User: The target is a bacterial winged helix-turn-helix transcriptional regulator.

Target sequence: MGFSLAAVQGFFKVLCDDSRLRILQALGGGERALSEILERTGLPQTLASFHLRILREAGVLAAERRGPFVYYRLAEPSLLNLLEACTKYAESMSDPKASKASPDFQWPPWARMCRMMGNRRR

Starting binder: GKLIEEIVKEIKEFYPPFDKEGAKLVLKVLRRVGRKFPEEIIREASEPIIDIIINLFINGNASLEKIEKEVLEIVRLIAQ

Modelled complex:
Amino acid sequence: MGFSLAAVQGFFKVLCDDSRLRILQALGGGERALSEILERTGLPQTLASFHLRILREAGVLAAERRGPFVYYRLAEPSLLNLLEACTKYAESMSDPKASKASPDFQWPPWARMCRMMGNRRR
Amino acid sequence: GKLIEEIVKEIKEFYPPFDKEGAKLVLKVLRRVGRKFPEEIIREASEPIIDIIINLFINGNASLEKIEKEVLEIVRLIAQ
Repeated sequence: MGFSLAAVQGFFKVLCDDSRLRILQALGGGERALSEILERTGLPQTLASFHLRILREAGVLAAERRGPFVYYRLAEPSLLNLLEACTKYAESMSDPKASKASPDFQWPPWARMCRMMGNRRR
Repeated sequence: GKLIEEIVKEIKEFYPPFDKEGAKLVLKVLRRVGRKFPEEIIREASEPIIDIIINLFINGNASLEKIEKEVLEIVRLIAQ
């Protein structure tokens, strides 16, 4: 098993945030201006800007300024395939009756701490 | 400081309708905020500050109170 533990841990720490995951979902495989991201996520601009900075600094997003507007896209679109795989794995571990639990997806007992990181202004 | 003037310069570059009155407003806010936080925090916050301010001007919401509120909020989040 030839993967860097530090790199993988850091990668998941960047993704382990409800607001950041909502931003990634809103972008999908496309390219969107800040206003479009705000509309799709429902996030306040300050919070979205804070998380967009984190994602861009980590190399998860690429940003391009076009006049007064900034457009964001996934730096590596294959991230969507990874997130889909993570979703499928996570759902296979959940209560079968909770099939429509996104965004109220319930984590298995061993993953409880991740639930507390969402919806915070941090 | 020089960082604050660079931020205002970039706003002018990216948003040409940004005039001298807007620059005075933004300089006032950034100098007040800059006295409350270390320069490294303001530098770290500079990109989101620019984006927030430009959006406020585009949407017609660029009052002194609103600019200061939004800038303080993002700087506070980054400083945590």

Model: All structures and binding effects here are predicted from computer models, not measured.

User: For the first trial, does G1S/P48E in the binder affect binding?

Model: It seems to: predicted binding improves. In helix 3, E48 rests against target R53 as P48 did, but adds salt bridges to R53 and R56. Binder I52 also gains a backbone hydrogen bond to target Q45. S1 makes no lasting contact, so the glutamate is the likelier cause, though it isn't tested alone. This becomes the best design so far.

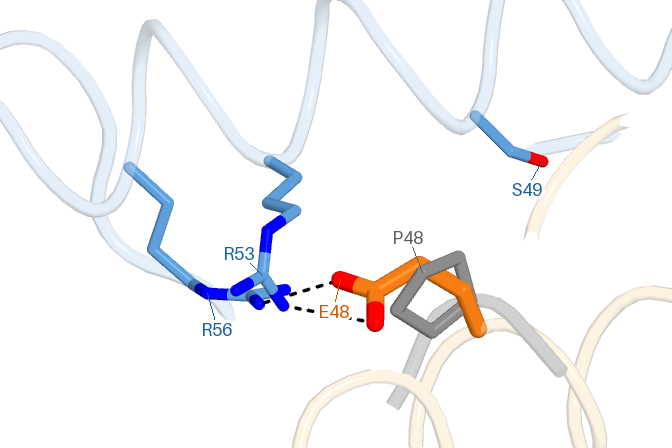
P48E beside target S49, R53 and R56, with the old side chain gray, the new one orange and target residues blue. Only one of the repeated predictions is pictured each time, with dashes for its possible hydrogen bonds; some don't hold up in repeat predictions, and the text doesn't count them.

User: Does F14D leave binding better or worse than in the best design so far?

Model: Much worse, by prediction, so it is dropped. F14, in helix 1, lies against target R65, and with aspartate no reliable complex emerges. A negative charge apparently cannot replace the ring's broad surface, even near an arginine.

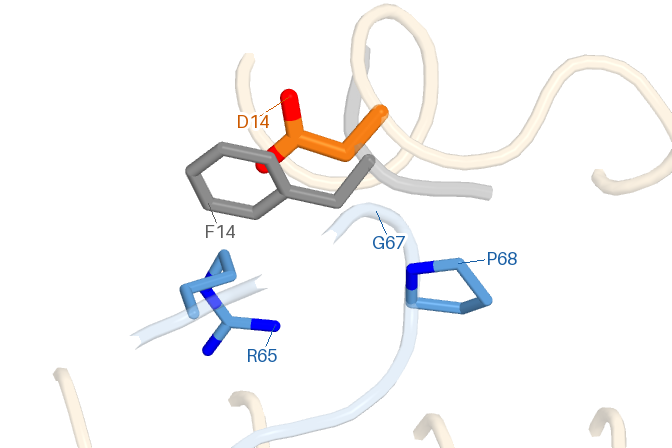
F14D, overlaid on the earlier pose, near target R65, G67 and P68.

User: True or false: E44G/A45Y would favor binding.

Model: False; the prediction is strongly unfavorable, with no dependable pose. Binder E44 holds target R53 by a salt bridge and a backbone hydrogen bond, while A45 just grazes it. Glycine may loosen helix 3, or tyrosine may crowd the site. Neither mutation is kept.

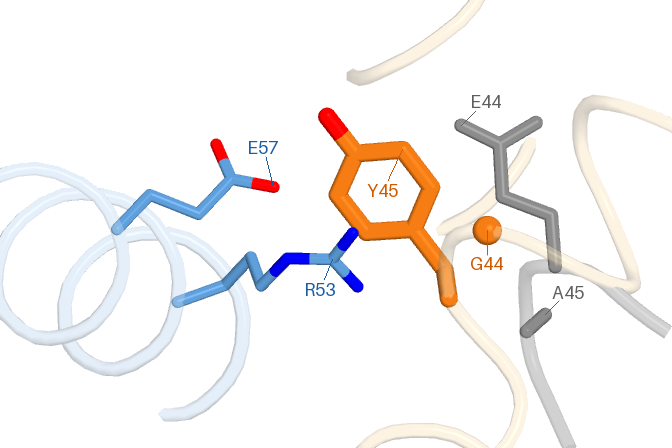
E44G/A45Y near target R53 and E57.

User: What's the likely effect of E47M/I52R/Q80E?

Model: Likely a large loss in binding, and the trio is discarded. The binder's placement becomes uncertain. Methionine cannot keep E47's salt bridge to target R56, and arginine puts a long, charged chain where I52 fits against target Q45 and S49. Q80 only brushes target R122, but the blame can't be divided.

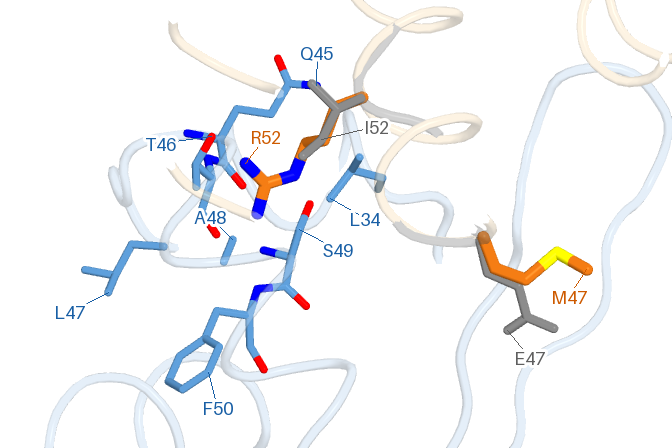
I52R and E47M, overlaid on the earlier pose, with target Q45, T46, S49 and F50.

User: Does N55D change how well the binder binds?

Model: It appears to: modelled binding weakens, so N55 stays. Both side chains touch target Q45 and hydrogen-bond to it, leaving the loss unexplained by contacts. Partly burying a charge may be costly here.

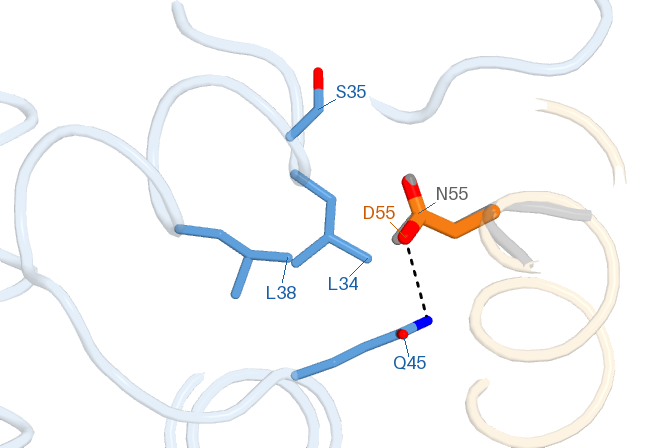
N55D with target L34, S35, L38 and Q45.

User: Is I54V/Q80L better or worse than the best design so far?

Model: Far worse in the prediction, with no trustworthy pose, and it is set aside. Binder I54 leans on target P68, and the shorter valine may not reach. Q80 has little contact to lose, though its mutation could contribute.

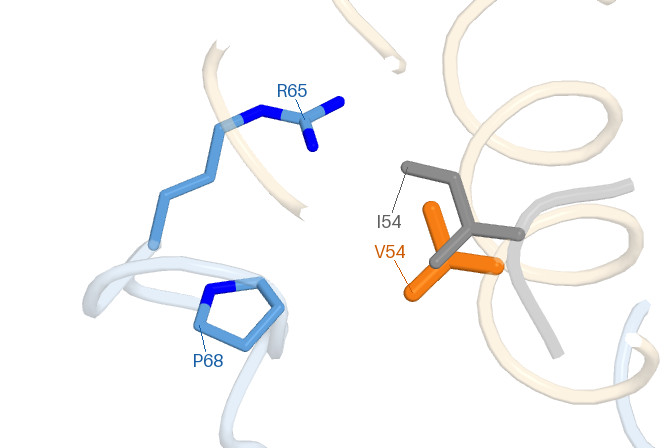
I54V near target R65 and P68.

User: True or false: I74V would help binding.

Model: False; it is expected to hurt badly. I74, in helix 4, sits against target T46, S49 and F50, whereas valine reaches only T46. Removing a single methyl group seems to leave a hydrophobic gap, so isoleucine remains.

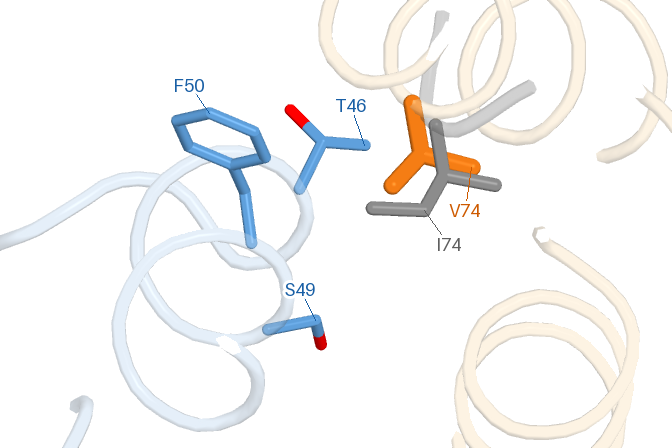
I74V with target T46, S49 and F50.

User: What is A45D/D51F/N55H likely to do?

Model: Probably weaken binding sharply, so it goes no further. No convincing complex forms. Phenylalanine removes binder D51's salt bridge to target R65, histidine puts a ring where N55 bonds to target Q45, and aspartate adds charge at the edge of target R53. Their separate effects are unknown.

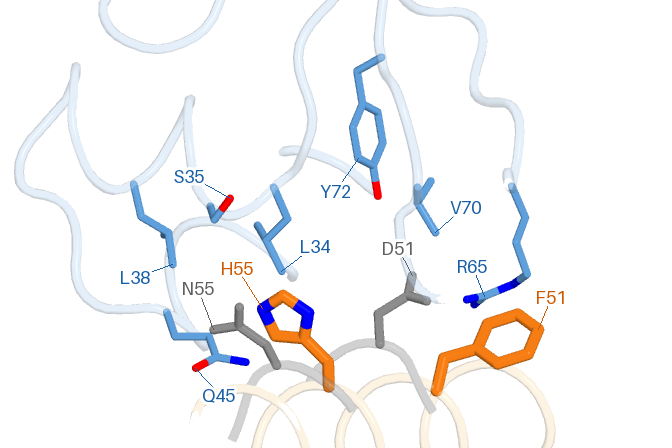
D51F and N55H, overlaid on the earlier pose, near target Q45, R65, V70 and Y72.

User: Does D51F/N55Q/L56F affect binding?

Model: It seems to: predicted binding falls steeply, again without a settled pose, and the set is rejected. The bridge to target R65 is again impossible, and both N55 and L56, which skims target Q45, grow larger. D51F is a shared suspect, but crowding near Q45 could also matter.

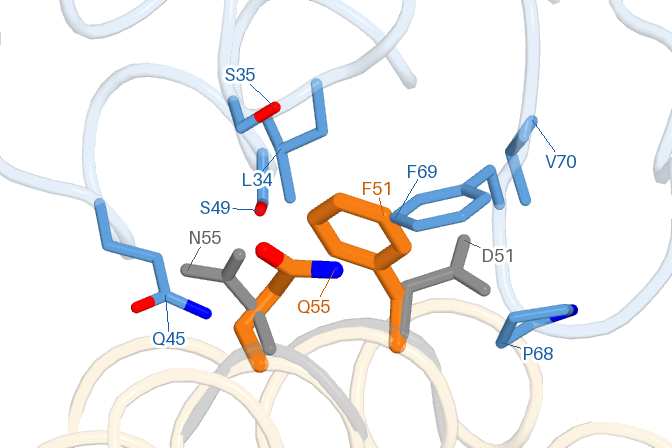
D51F and N55Q, overlaid on the earlier pose, near target Q45, S49, P68 and F69.

User: Does I52V leave binding better or worse?

Model: Much worse, as modelled, so I52 stays. Valine still touches target Q45 but loses the contact with S49 and the backbone hydrogen bond to Q45. Isoleucine's extra reach probably helps seat helix 3.

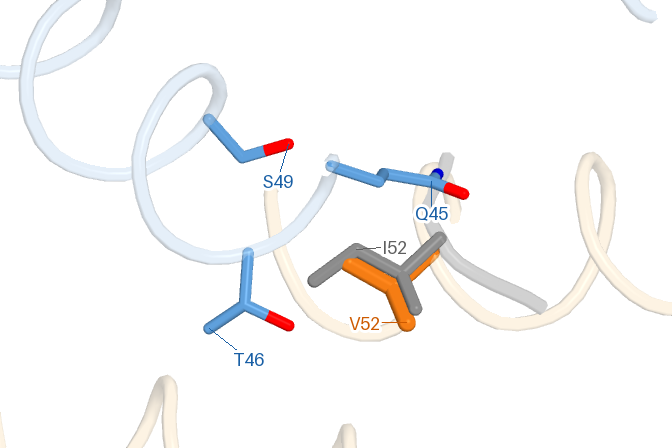
I52V with target Q45, T46 and S49.

User: True or false: D51G would favor binding.

Model: False; it is predicted to disfavor binding heavily, and is not kept. With no side chain to pair with target R65, the binder finds no reliable position. Glycine may also destabilize the helix, but the failures with phenylalanine are consistent with aspartate itself mattering.

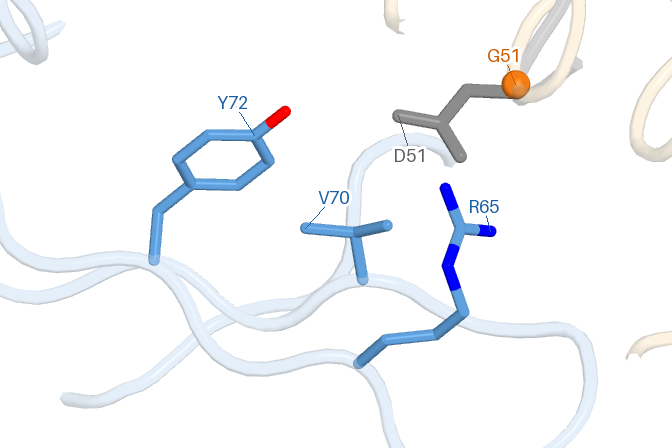
D51G near target R65, V70 and Y72.

User: What's the likely effect of I4L/F14Y/E44N?

Model: Likely a gain in binding, making this the best design so far. Y14 keeps a ring against target R65. N44 retains the backbone hydrogen bond to target R53 and trades the salt bridge for a hydrogen bond, so charge seems optional there. L4 has no steady contact, and no one mutation can be credited.

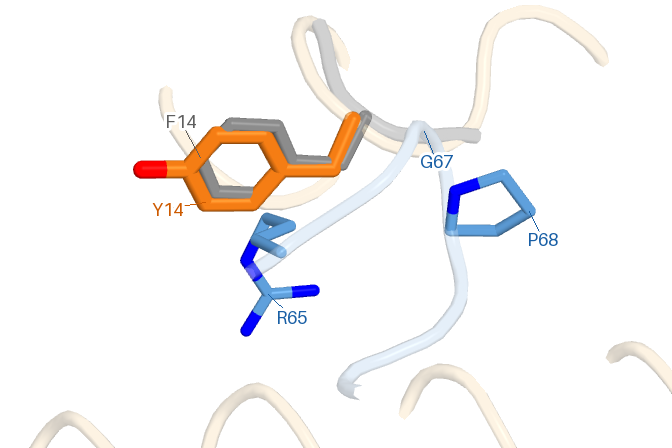
F14Y with target R65, G67 and P68.

User: Does I58A make a difference to binding?

Model: It seems to: computed binding improves, and it joins the best design so far. Alanine gives up target P68 but still touches F69. Binder I54 now reaches F69 too, I52 reaches target T46, and binder E70 shifts its hydrogen bond from T46 to Q45, while N55 stops packing against Q45. The smaller side chain may let the helices settle more snugly.

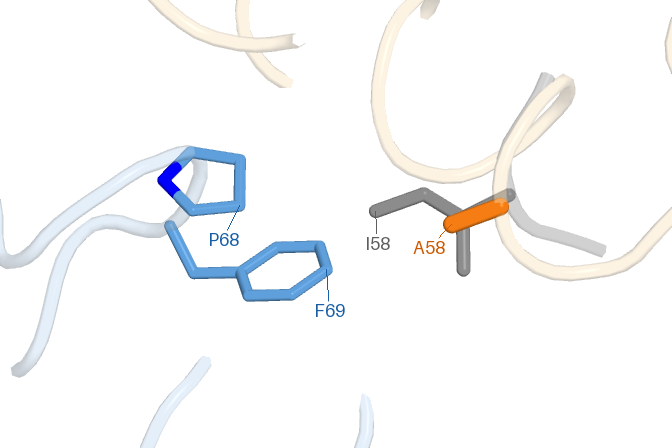
I58A with target P68 and F69.

User: Is K9R/R31E/E73Q better or worse than the best design so far?

Model: Worse, by prediction, and it is dropped. Binder positions 9 and 31 make no steady contact, and Q73 touches and hydrogen-bonds to target T46 just as E73 does. However, binder E70 loses its bond to target Q45, which may reflect a small shift of helix 4.

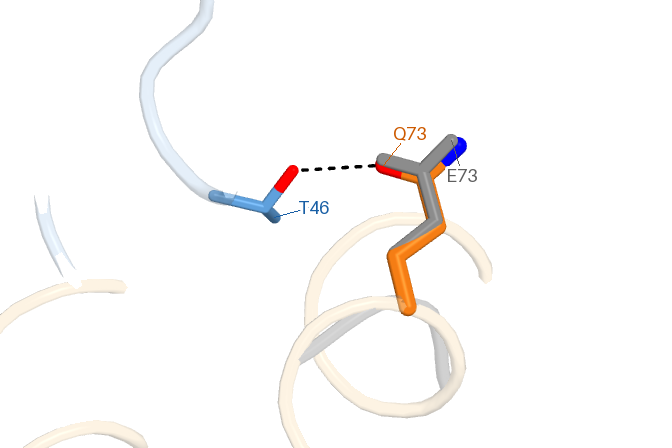
E73Q beside target T46.

User: True or false: L72I/E73Q would improve binding.

Model: False; binding is expected to weaken, so both are left out. Position 72 stays clear of the target and Q73 keeps its hold on target T46. Yet the E70 bond to target Q45 disappears again, along with I52's contact with T46. The recurring E73Q looks suspect.

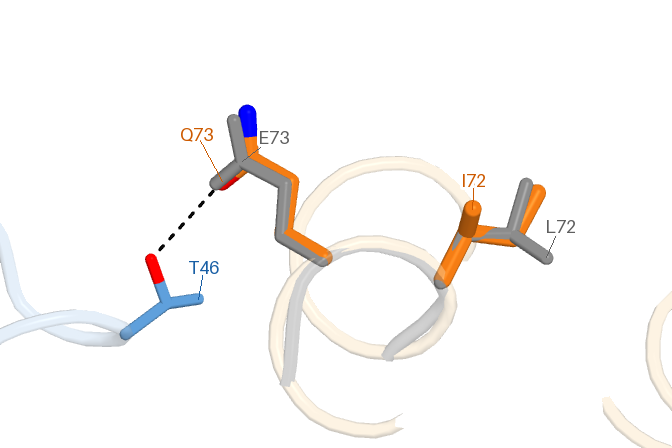
E73Q and L72I with target T46.

User: What would S46K/L56N/E65K probably do?

Model: Probably reduce binding, and it isn't adopted. Neither lysine contacts the target steadily, and N56 grazes target Q45 as L56 did. Even so, binder I52 loses target T46 and S49, and E70 loses its bond to Q45. The cause may be indirect, such as altered helix packing or added positive charge against an arginine-rich site.

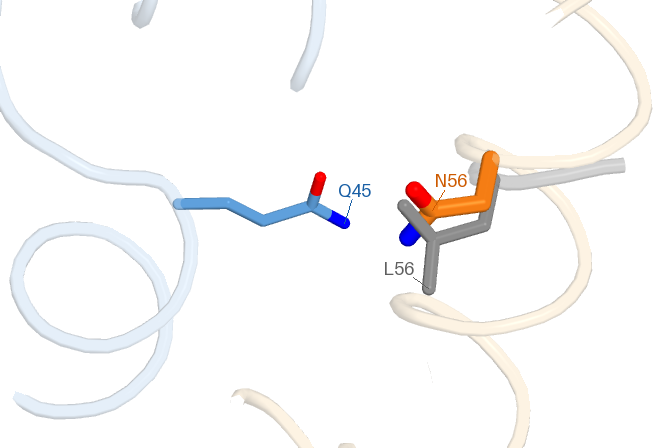
L56N beside target Q45.

User: Does K20E/E39V/E73Q affect binding?

Model: Apparently so: predicted binding drops greatly, with no credible pose, and the mutations are discarded. Of the original residues, only E73 steadily contacts the target, at T46. Other E73Q variants keep a pose, so K20E or E39V may contribute in ways the contacts don't reveal.

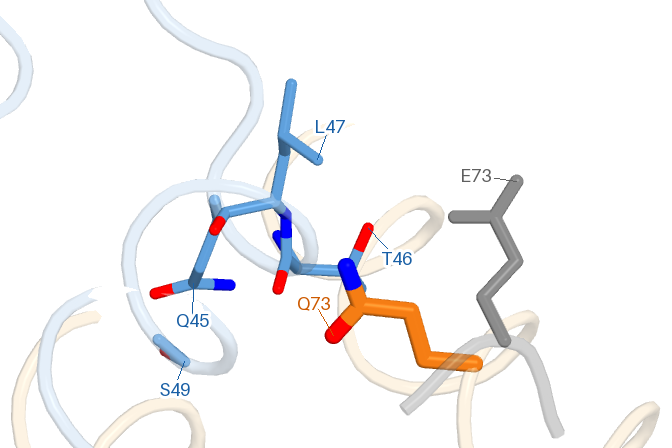
E73Q, overlaid on the earlier pose, near target Q45, T46, L47 and S49.

User: Does R31E/E73Q leave binding better or worse?

Model: Much worse in the model, so it isn't kept. E31 makes no steady contact and Q73 still bonds to target T46. Binder D51 gains a contact with target V70, but I52 loses T46 and E70 loses its bond to Q45. The contacts don't explain why this fares worse than the version including K9R.

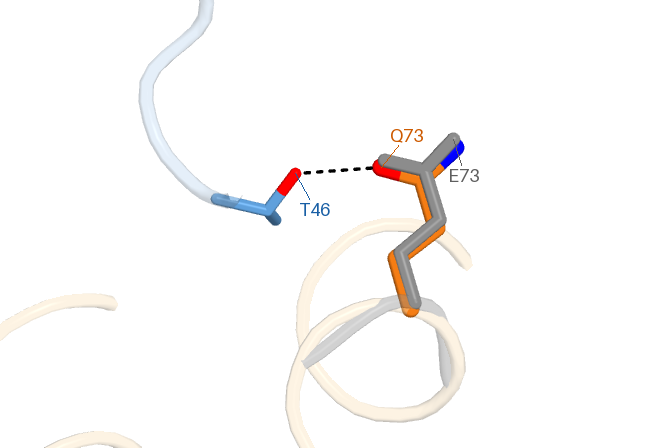
E73Q with target T46.

User: Which design is best overall, and what does this target want?

Model: The best carries G1S/I4L/F14Y/E44N/P48E/I58A and is predicted to bind far better than the start.

Final binder: SKLLEEIVKEIKEYYPPFDKEGAKLVLKVLRRVGRKFPEEIIRNASEEIIDIIINLFANGNASLEKIEKEVLEIVRLIAQ

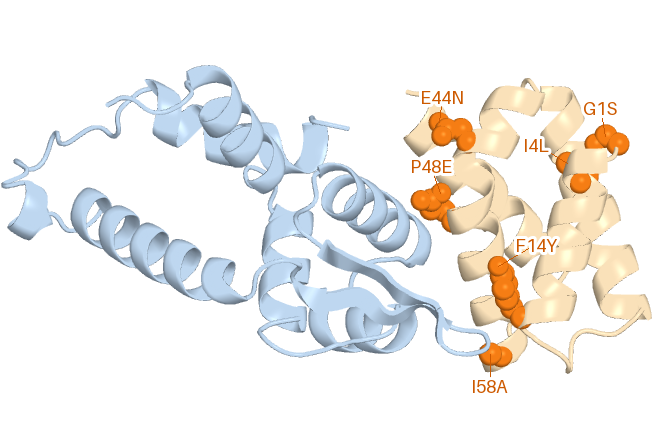
The final complex, with the target pale blue, the binder pale orange and side chains that differ from the start as orange spheres.

The predictions favor a close-fitting hydrophobic center: binder I52 against target Q45, T46 and S49, and I74 against S49 and F50, with L77 and I78 also covering F50. At the target's P68 and F69 loop, they favor keeping I54 and placing a small alanine at 58. An aromatic ring at 14 suits target R65.

Around that center, they favor glutamates at binder 47 and 48 for target R56 and R53, a hydrogen-bonding residue at 44, and neutral asparagine at 55. E70 and E73 supply hydrogen bonds to target Q45 and T46. D51 seems worth keeping, although its salt bridge is not evident in the final model.

They disfavor valine at 52 or 74, aspartate at 14 or 55, and glycine at 51. Every combination containing D51F or E73Q also fares worse, though neither mutation is tested alone.